A nanobody against an alphaproteobacterial endonuclease domain protein

The starting design was a 119-residue nanobody that sat across a helix and a neighbouring strand of its target, an endonuclease domain-containing protein from Alphaproteobacteria. All structures and outcomes here are a model's predictions, plausible but untested by experiment. Residues are numbered sequentially along each chain, with no antibody scheme.

Target: MRAPDFIRDRAKQLRHGMTLAERLLWIMLRRNARGMHFRRQHPVGPFILDFYCAEARLCIEIDGPVHDEADRIGRDLRRSAWLEKEGIRILRFTPAEVEFRPAYVLATITQATTGS

Starting design: QLQLVESGGGLVQPGGSLRLSCEASGFTISDYDVGWYRQAPGKQRELVAFIRISGKTYYADSVKGRFTISRDNAKNTVYLQMNSLRPEDTAIYYCAARNKPNHFIRNYWGKGTPVTVSS

The two are predicted to dock like this:
């Protein structure tokens, strides 16, 4: 049985708006910039990056539920390979890590932006 | 030295079978998500089959029911069993492993093994 229309509509909303974890991460990044400027919804090449710091060439992503479709898995690998070729590093956290371990997430990001 | 080495490719008639192997050296394959990809001349590289660390598998629609991905941790190897091969399966097949050391996405690619399906 197909998923109800409201479930499909919720998936679309997540693509157009910020989840709780994304909102929390954005607040953390704004409060703790330390001379590094993060952008939301930053276009680069054929992609739009959720959180990107040009000074560190660093993309931060919040990893959603894994989709079982091979096409989506393949697109994600091609995207990450393209970004890697462009010298953009990708940090990926789960929503739970952002929500329940924010100090750990911030420390990891800070270390990545300072090169230490 | 971290390496993925593919083997088992070759020339096969339509309807035939091949078993590709992807052996890891310098790291433990079961700590990685691993995929088989293929690229025909002039085309983009496409995912064929994927096995997660958990053992869950995924397949492209074009190969479902014909190809099977598996992992043998004792041999540090991931396999692709390809049955009922068709001329459109002709491509270079690549193995790729991915993990997230310290949350950074890292990908490793093999050099590829050619598969030709023709009469």
């Amino acid at each position: 049985m197909r998923a109800p229309d409201f479930i499909r509509d919720r998936a679309k909303q997540l693509r157009h708006g910020m989840t709780l974890a994304e909102r929390l991460l954005w607040i953390m990044l704004r409060r703790n910039a330390r001379g590094m400027h993060f952008r939301r919804q930053h276009p680069v090449g054929p992609f739009i990056l959720d959180f990107y710091c040009a000074e560190a060439r660093l993309c931060i992503e919040i990893d959603g539920p894994v989709h079982d479709e091979a096409d989506r898995i393949g697109r994600d690998l091609r995207r990450s390979a393209w970004l890697e070729k462009e010298g953009i590093r990708i940090l990926r956290f789960t929503p739970a890590e952002v929500e329940f371990r924010p100090a750990y997430v911030l420390a990891t990001i800070t270390q990545a932006t300072t090169g230490s | 030295q971290l390496q993925l080495v593919e083997s088992g490719g070759g020339l096969v008639q339509p309807g035939g079978s091949l078993r590709l192997s992807c052996e890891a050296s310098g790291f433990t394959i079961s700590d990685y998500d691993v995929g088989w990809y293929r690229q025909a001349p002039g085309k983009q590289r496409e995912l064929v089959a994927f096995i997660r660390i958990s053992g869950k598998t995924y397949y492209a629609d074009s190969v479902k029911g014909r190809f099977t991905i598996s992992r043998d941790n004792a041999k540090n190897t991931v396999y692709l069993q390809m049955n009922s091969l068709r001329p459109e399966d002709t491509a270079i097949y690549y193995c790729a492993a991915r993990n997230k050391p310290n949350h950074f996405i890292r990908n490793y690619w093999g050099k590829g093994t050619p598969v030709t399906v023709s009469s």

The binder's Y37, L47, F50 and W109 covered the helix around target I73 and L77, while its Y58 hydrogen-bonded to target D68 in the preceding loop. CDR3 ran along the strand, with H103 and I105 bonding backbone to backbone with target R92 and I90, and F104 lying against target R89 and L91. Binder R98 and K100 formed salt bridges with target D76 and D63, respectively. This design was the first template, the running best from which each mutant was made and against which it was judged.

With F50→W + F104→W + I105→D, predicted affinity fell. The mutations enlarged the rings resting on target I73 and L91 and put a charge where isoleucine had met target I90 and R92. No reliable pose emerged to show which change mattered.

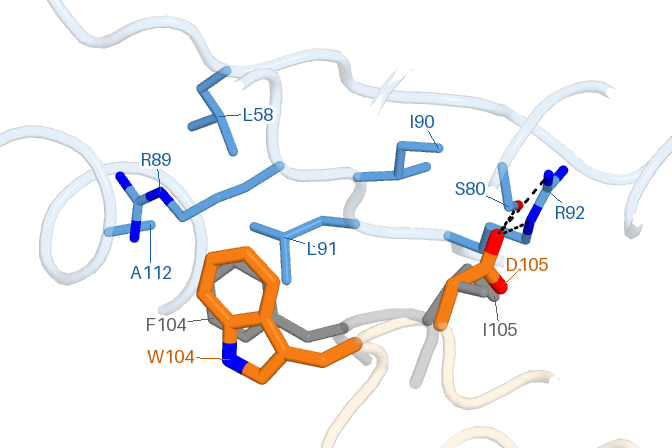
F104→W and I105→D near target R89, I90, L91 and R92, with old side chains gray, new ones orange and target residues blue. Throughout, dashed lines are the polar contacts of just the one model drawn; some don't hold up in repeat predictions, and the text doesn't count them.

R52→G + Y58→N + N107→P was predicted to bind far worse and could not be placed with confidence. Of the residues replaced, only Y58 had made substantial contact, with target D68 and I73. Glycine and proline can also change a loop's shape, so the tyrosine could not be singled out.

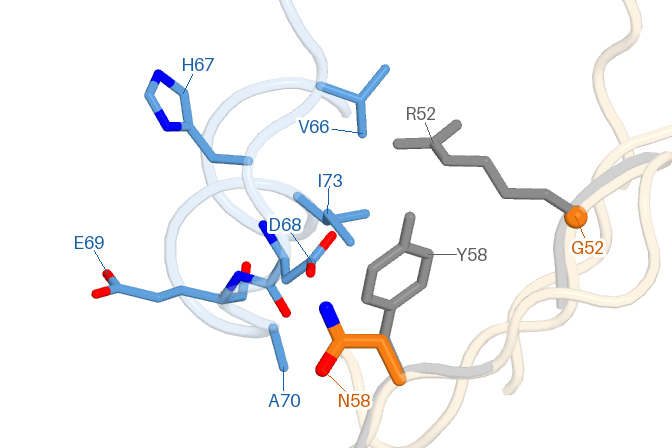
Y58→N and R52→G near target D68 and I73, with the mutant laid onto the template's pose.

On its own, I105→D had a negative predicted effect. The binding geometry was left uncertain, but aspartate probably paid too much to shed its water beside target I90, even with the positive target R92 nearby.

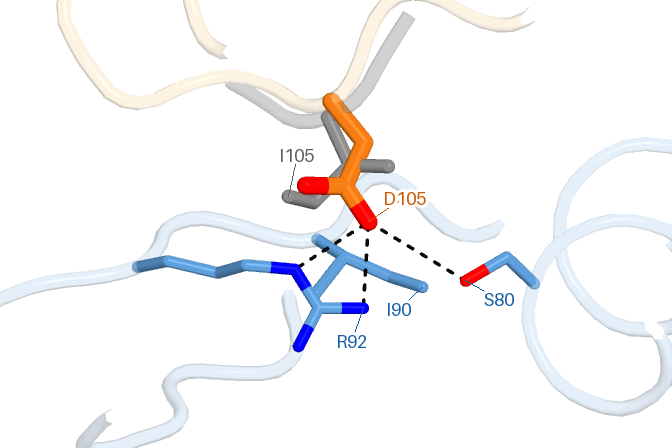
I105→D beside target S80, I90 and R92.

After F104→N + I105→V + N107→G, the modelled interface deteriorated sharply. Both side chains that had covered target R89 to R92 became smaller, one of them polar, and glycine may have loosened the loop. Without a dependable pose, these effects could not be separated.

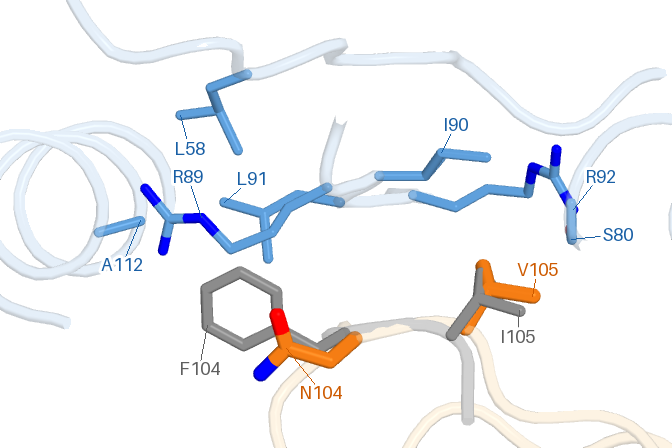
F104→N and I105→V along target R89 to R92.

Predicted affinity decreased with R52→N + R98→K. Binder R52 had only grazed target I73, whereas R98 had paired with target D76, bonded to S80 and leaned on L77. Lysine keeps the charge but lacks arginine's broad, forked hydrogen-bonding group. That may explain the loss, although the mutant's own contacts were unresolved.

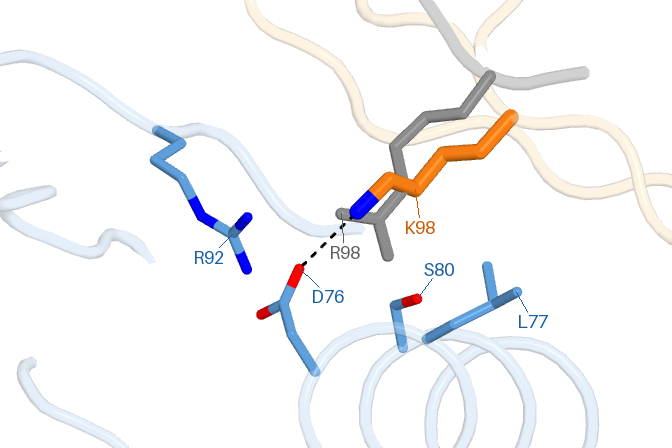
R98→K among target D76, L77, S80 and R92.

With F104→M, predicted affinity rose, and the mutant became the template. Phenylalanine had touched target R89 and L91; methionine kept both and also reached target L58 and I90. A flexible, unbranched side chain seemed to follow this largely hydrophobic surface better than a rigid ring.

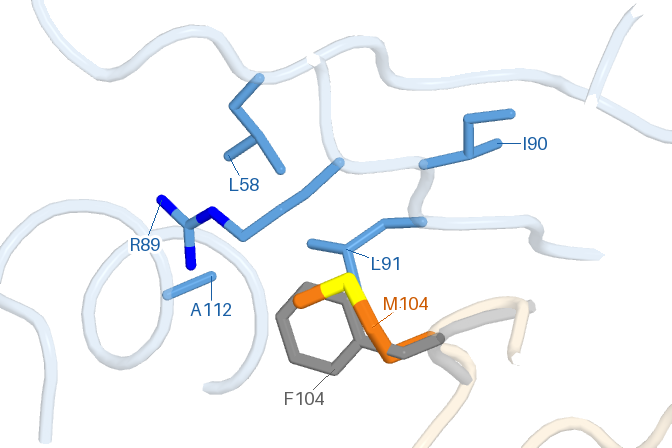
F104→M beside target L58, R89, I90 and L91.

The predicted effect of F50→R + R98→Q was negative. Arginine at 50 still lay against target I73, but glutamine at 98 gave up the salt bridge to target D76 and the hydrogen bond to S80. Removing a positive charge from beside target R92 apparently did not compensate, though the new charge at 50 may also have contributed to the loss.

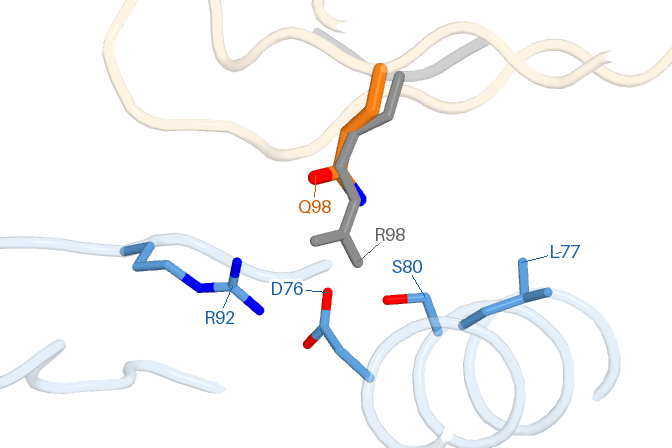
R98→Q near target D76, S80 and R92.

Y58→L + H103→L made predicted affinity fall steeply, and no convincing pose remained. Both mutations removed hydrogen-bonding rings. The tyrosine had bonded to target D68, and the histidine to target Y104 and the backbone of R92.

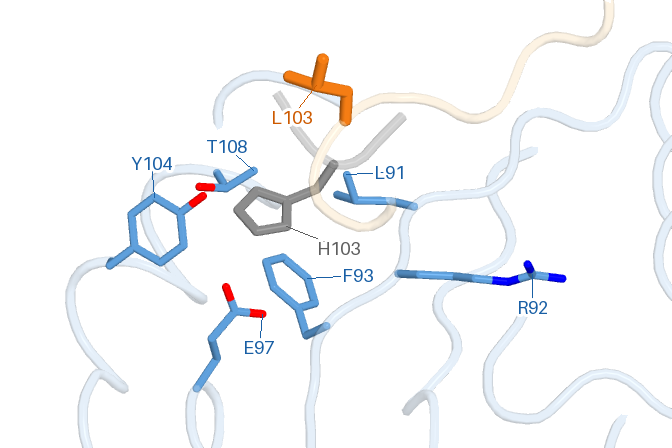
H103→L near target R92, F93 and Y104.

H103→L alone was also predicted to bind far worse, again with no trustworthy placement, so this mutation was sufficient for a large loss. Histidine had combined its hydrogen bonds with packing against target F93 and Y104. Leucine offered hydrophobic bulk, but the site probably suited a flat, polar ring.

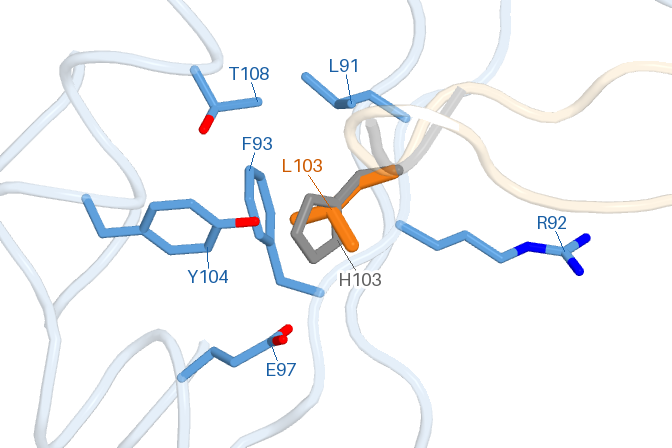
H103→L with target L91, R92, F93 and Y104 around it.

The modelled interface deteriorated with I105→Q. Glutamine kept the backbone bond to target I90 and added hydrogen bonds to target S80 and R92, while binder K100 came against R92. However, the packing against I90 disappeared, as did a bond from binder N107 to S80. As with aspartate, a polar group seemed a poor exchange for the hydrophobic contact.

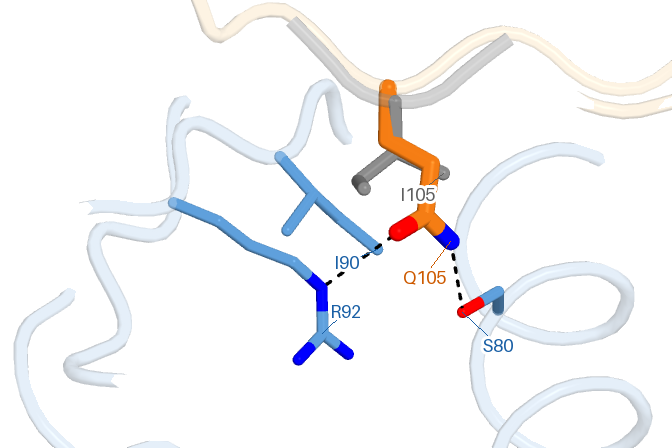
I105→Q beside target S80, I90 and R92.

For Y58→V + H103→G + I105→V, predicted affinity increased, and all three mutations passed into the template. Valine at 58 lost the hydrogen bond to target D68 but touched E69 and A70 as well as D68 and I73. Glycine at 103 kept only the backbone bond to target R92, and valine at 105 kept isoleucine's contacts. Elsewhere, binder R45 gained a backbone hydrogen bond to target R78, while M104 lost target R89 and N107 lost target S80. The histidine was thus dispensable in this combination, which suggests that leucine had also been an awkward fit.

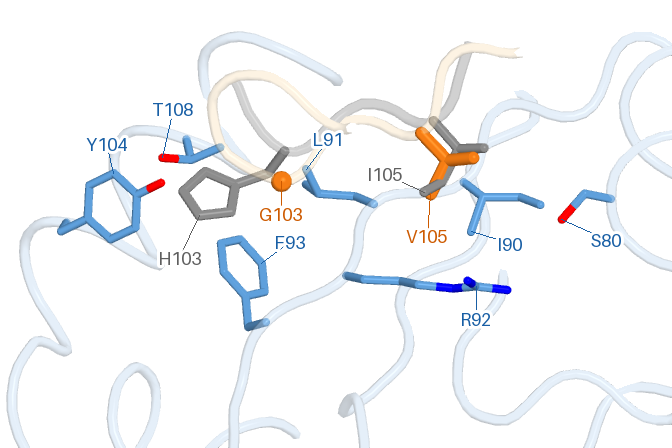
H103→G and I105→V near target I90, R92, F93 and Y104.

G103→H + V105→I improved the modelled interface further and gave the next template. Histidine recovered its contacts with target R92, F93 and Y104, and isoleucine touched the same residues as valine. Binder M104 picked up target L58 and R89, and N107 bonded to target S80 again. The two reversions were not tested apart, but this design differed from the F104→M mutant only by Y58→V, which isolated that mutation as a gain. The compact valine probably fitted more closely at the start of the target helix.

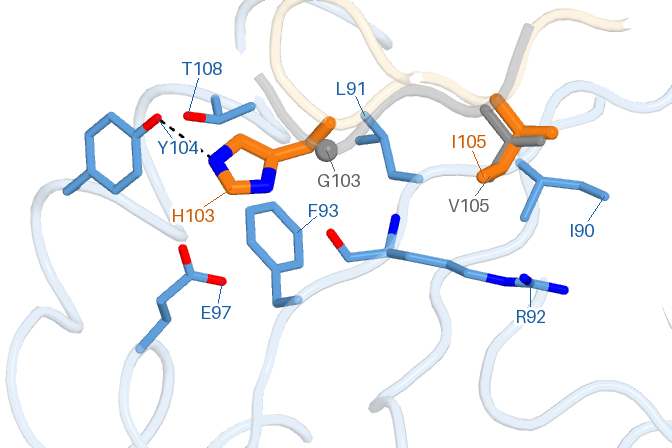
G103→H and V105→I near target I90, R92, F93 and Y104.

N107→T left predicted affinity about the same, and the template kept its asparagine. Threonine bonded to target E84 in place of S80, one helical turn away, in what looked like an even trade. Added contacts from binder V58 to target E69 and from R98 to target L77 brought no clear benefit.

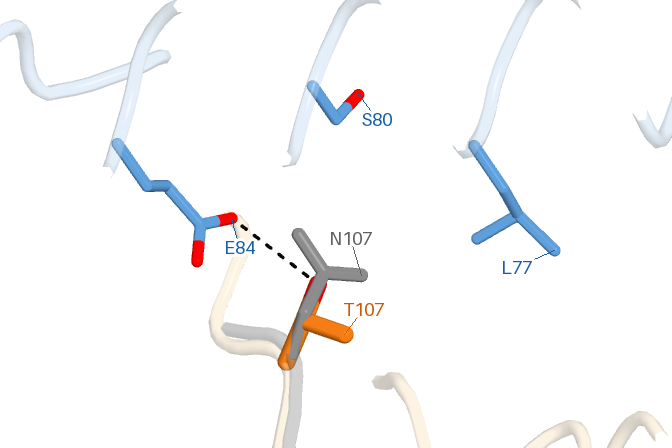
N107→T facing target L77, S80 and E84.

V58→H + M104→L was predicted to bind worse. Histidine bonded to the backbone of target D68 but lost A70, and the branched leucine held only target L91, giving up L58, R89 and I90. Packing thinned at both sites, and either could have accounted for the decline.

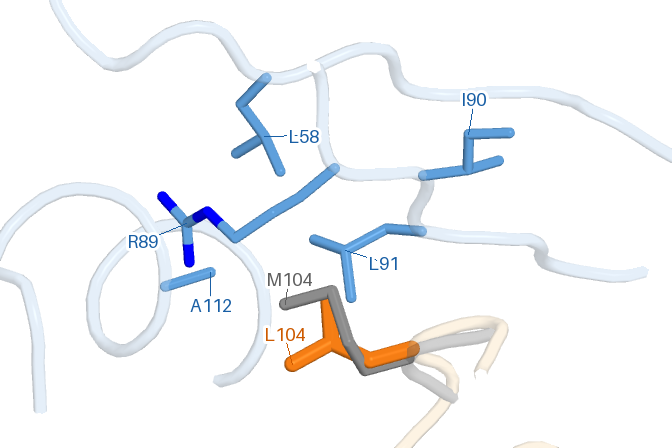
M104→L beside target L58, R89, I90 and L91.

With M104→A + N107→W, the predicted effect was strongly negative, and the binder had no well-defined position. Alanine was presumably too short to cover the patch around target L58 and L91, while tryptophan put a bulky ring where asparagine had bonded to target S80.

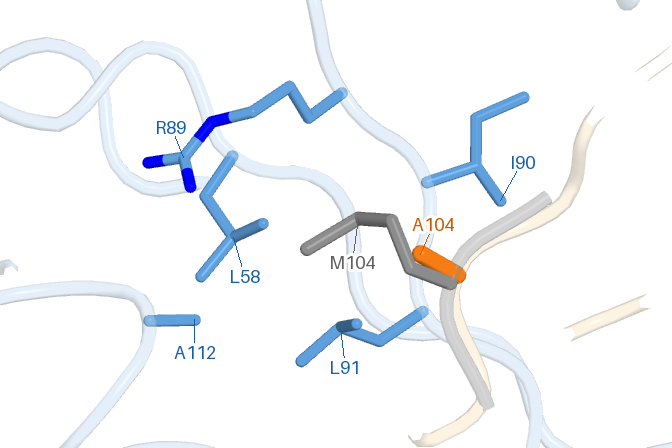
M104→A near target L58, R89 and L91.

M104→W decreased predicted affinity greatly. Tryptophan kept all of methionine's partners and added target A112, and binder V58 gained target E69, so the contacts alone did not explain the result. The large, rigid ring may have strained the fit of CDR3 against the strand.

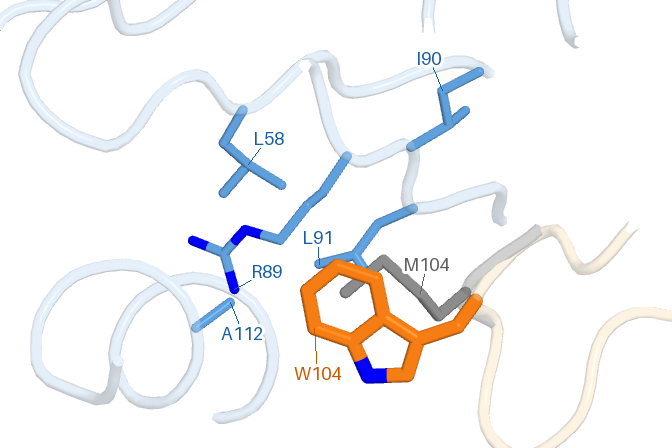
M104→W among target L58, R89, I90, L91 and A112.

Predicted affinity fell with R98→N + I105→E. Glutamate kept the contacts with target I90 and R92, adding a salt bridge to R92 and a hydrogen bond to S80. Asparagine at 98, however, made no lasting contact, leaving target D76 without its partner, and binder R52 and K56 lost the salt bridges they made to target D68 in the template. The new ion pair probably could not repay those losses.

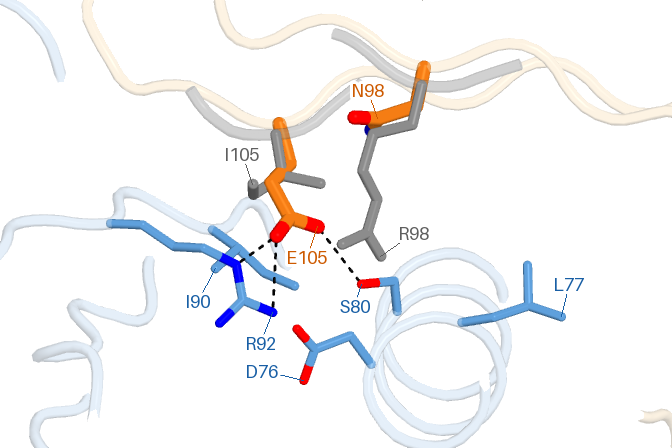
R98→N and I105→E near target D76, S80, I90 and R92.

N102→S + I105→L caused the modelled interface to deteriorate severely. Position 102 was only marginally in contact before and after. Leucine stayed on target I90 but no longer rested against R92, hinting that the branching close to the backbone shared by isoleucine and valine mattered. An effect of serine on the loop could not be excluded.

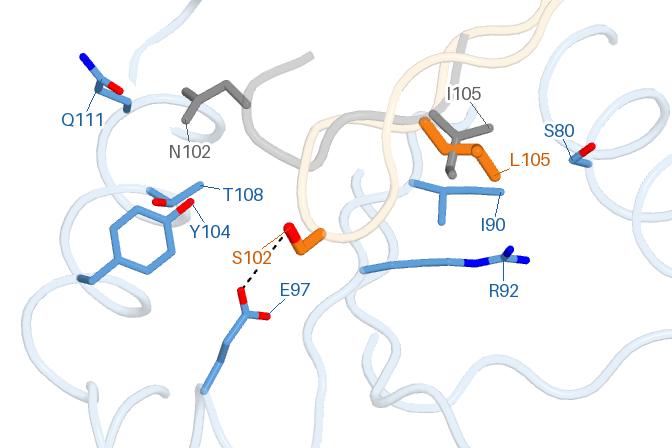
N102→S and I105→L near target I90, R92, Y104 and T108.

A96→Y + N102→Q was predicted to bind far worse. Tyrosine made fuller contact with target L77 than alanine had, and glutamine, like asparagine, only brushed target L91 and T108. Binder R45 lost its backbone hydrogen bond to target R78. The tyrosine may have nudged the framework away from the helix, but these small contact changes did not readily explain so large a loss.

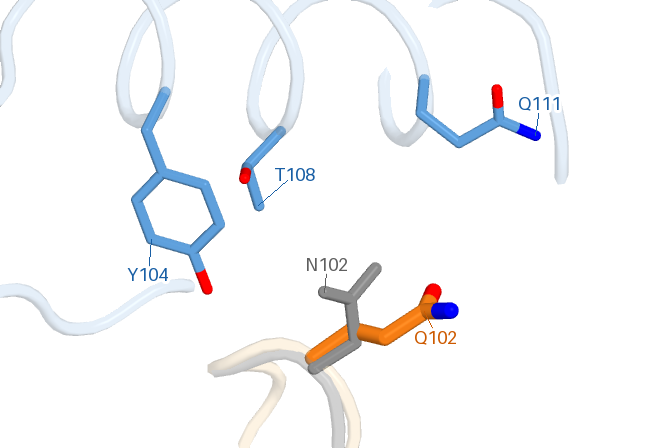
N102→Q near target Y104, T108 and Q111.

The best design was the template left by G103→H + V105→I, which differed from the start by Y58→V + F104→M. It was predicted to bind far better than the starting design, with moderate confidence in the modelled interface.

Final design: QLQLVESGGGLVQPGGSLRLSCEASGFTISDYDVGWYRQAPGKQRELVAFIRISGKTVYADSVKGRFTISRDNAKNTVYLQMNSLRPEDTAIYYCAARNKPNHMIRNYWGKGTPVTVSS

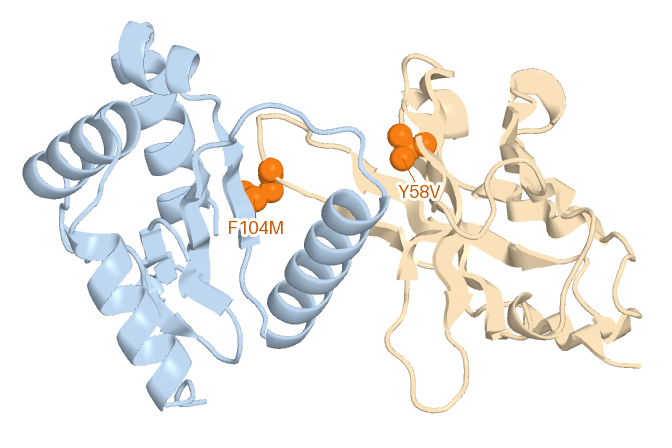
The final complex, with the target pale blue, the binder pale orange and the side chains from Y58→V and F104→M as orange spheres.

The predictions favored a binder that held the target's strand and helix together. On the strand, this meant backbone bonds from binder positions 103 and 105 to target R92 and I90. The preferred side chains were histidine at 103 against target F93 and Y104, flexible methionine at 104 across target L58 and R89 to L91, and isoleucine at 105 against target I90 and R92. On the helix, they favored compact valine at binder 58 near target A70, with binder Y37, L47, F50 and W109 covering target I73 and L77. Positive binder residues met the target's acids: R98 at D76, K100 at D63, and R52 and K56 at D68. Binder 107 accepted either asparagine or threonine.

Single mutations in the binder argued against leucine at 103, tryptophan at 104, and aspartate or glutamine at 105. Combined mutations argued, less directly, against replacing R98, shortening 104, or adding bulk at 96 or 107. Extra contacts did not reliably raise predicted affinity, and the predictions favored side chains that extended the packing while leaving the backbone pairing and salt bridges in place.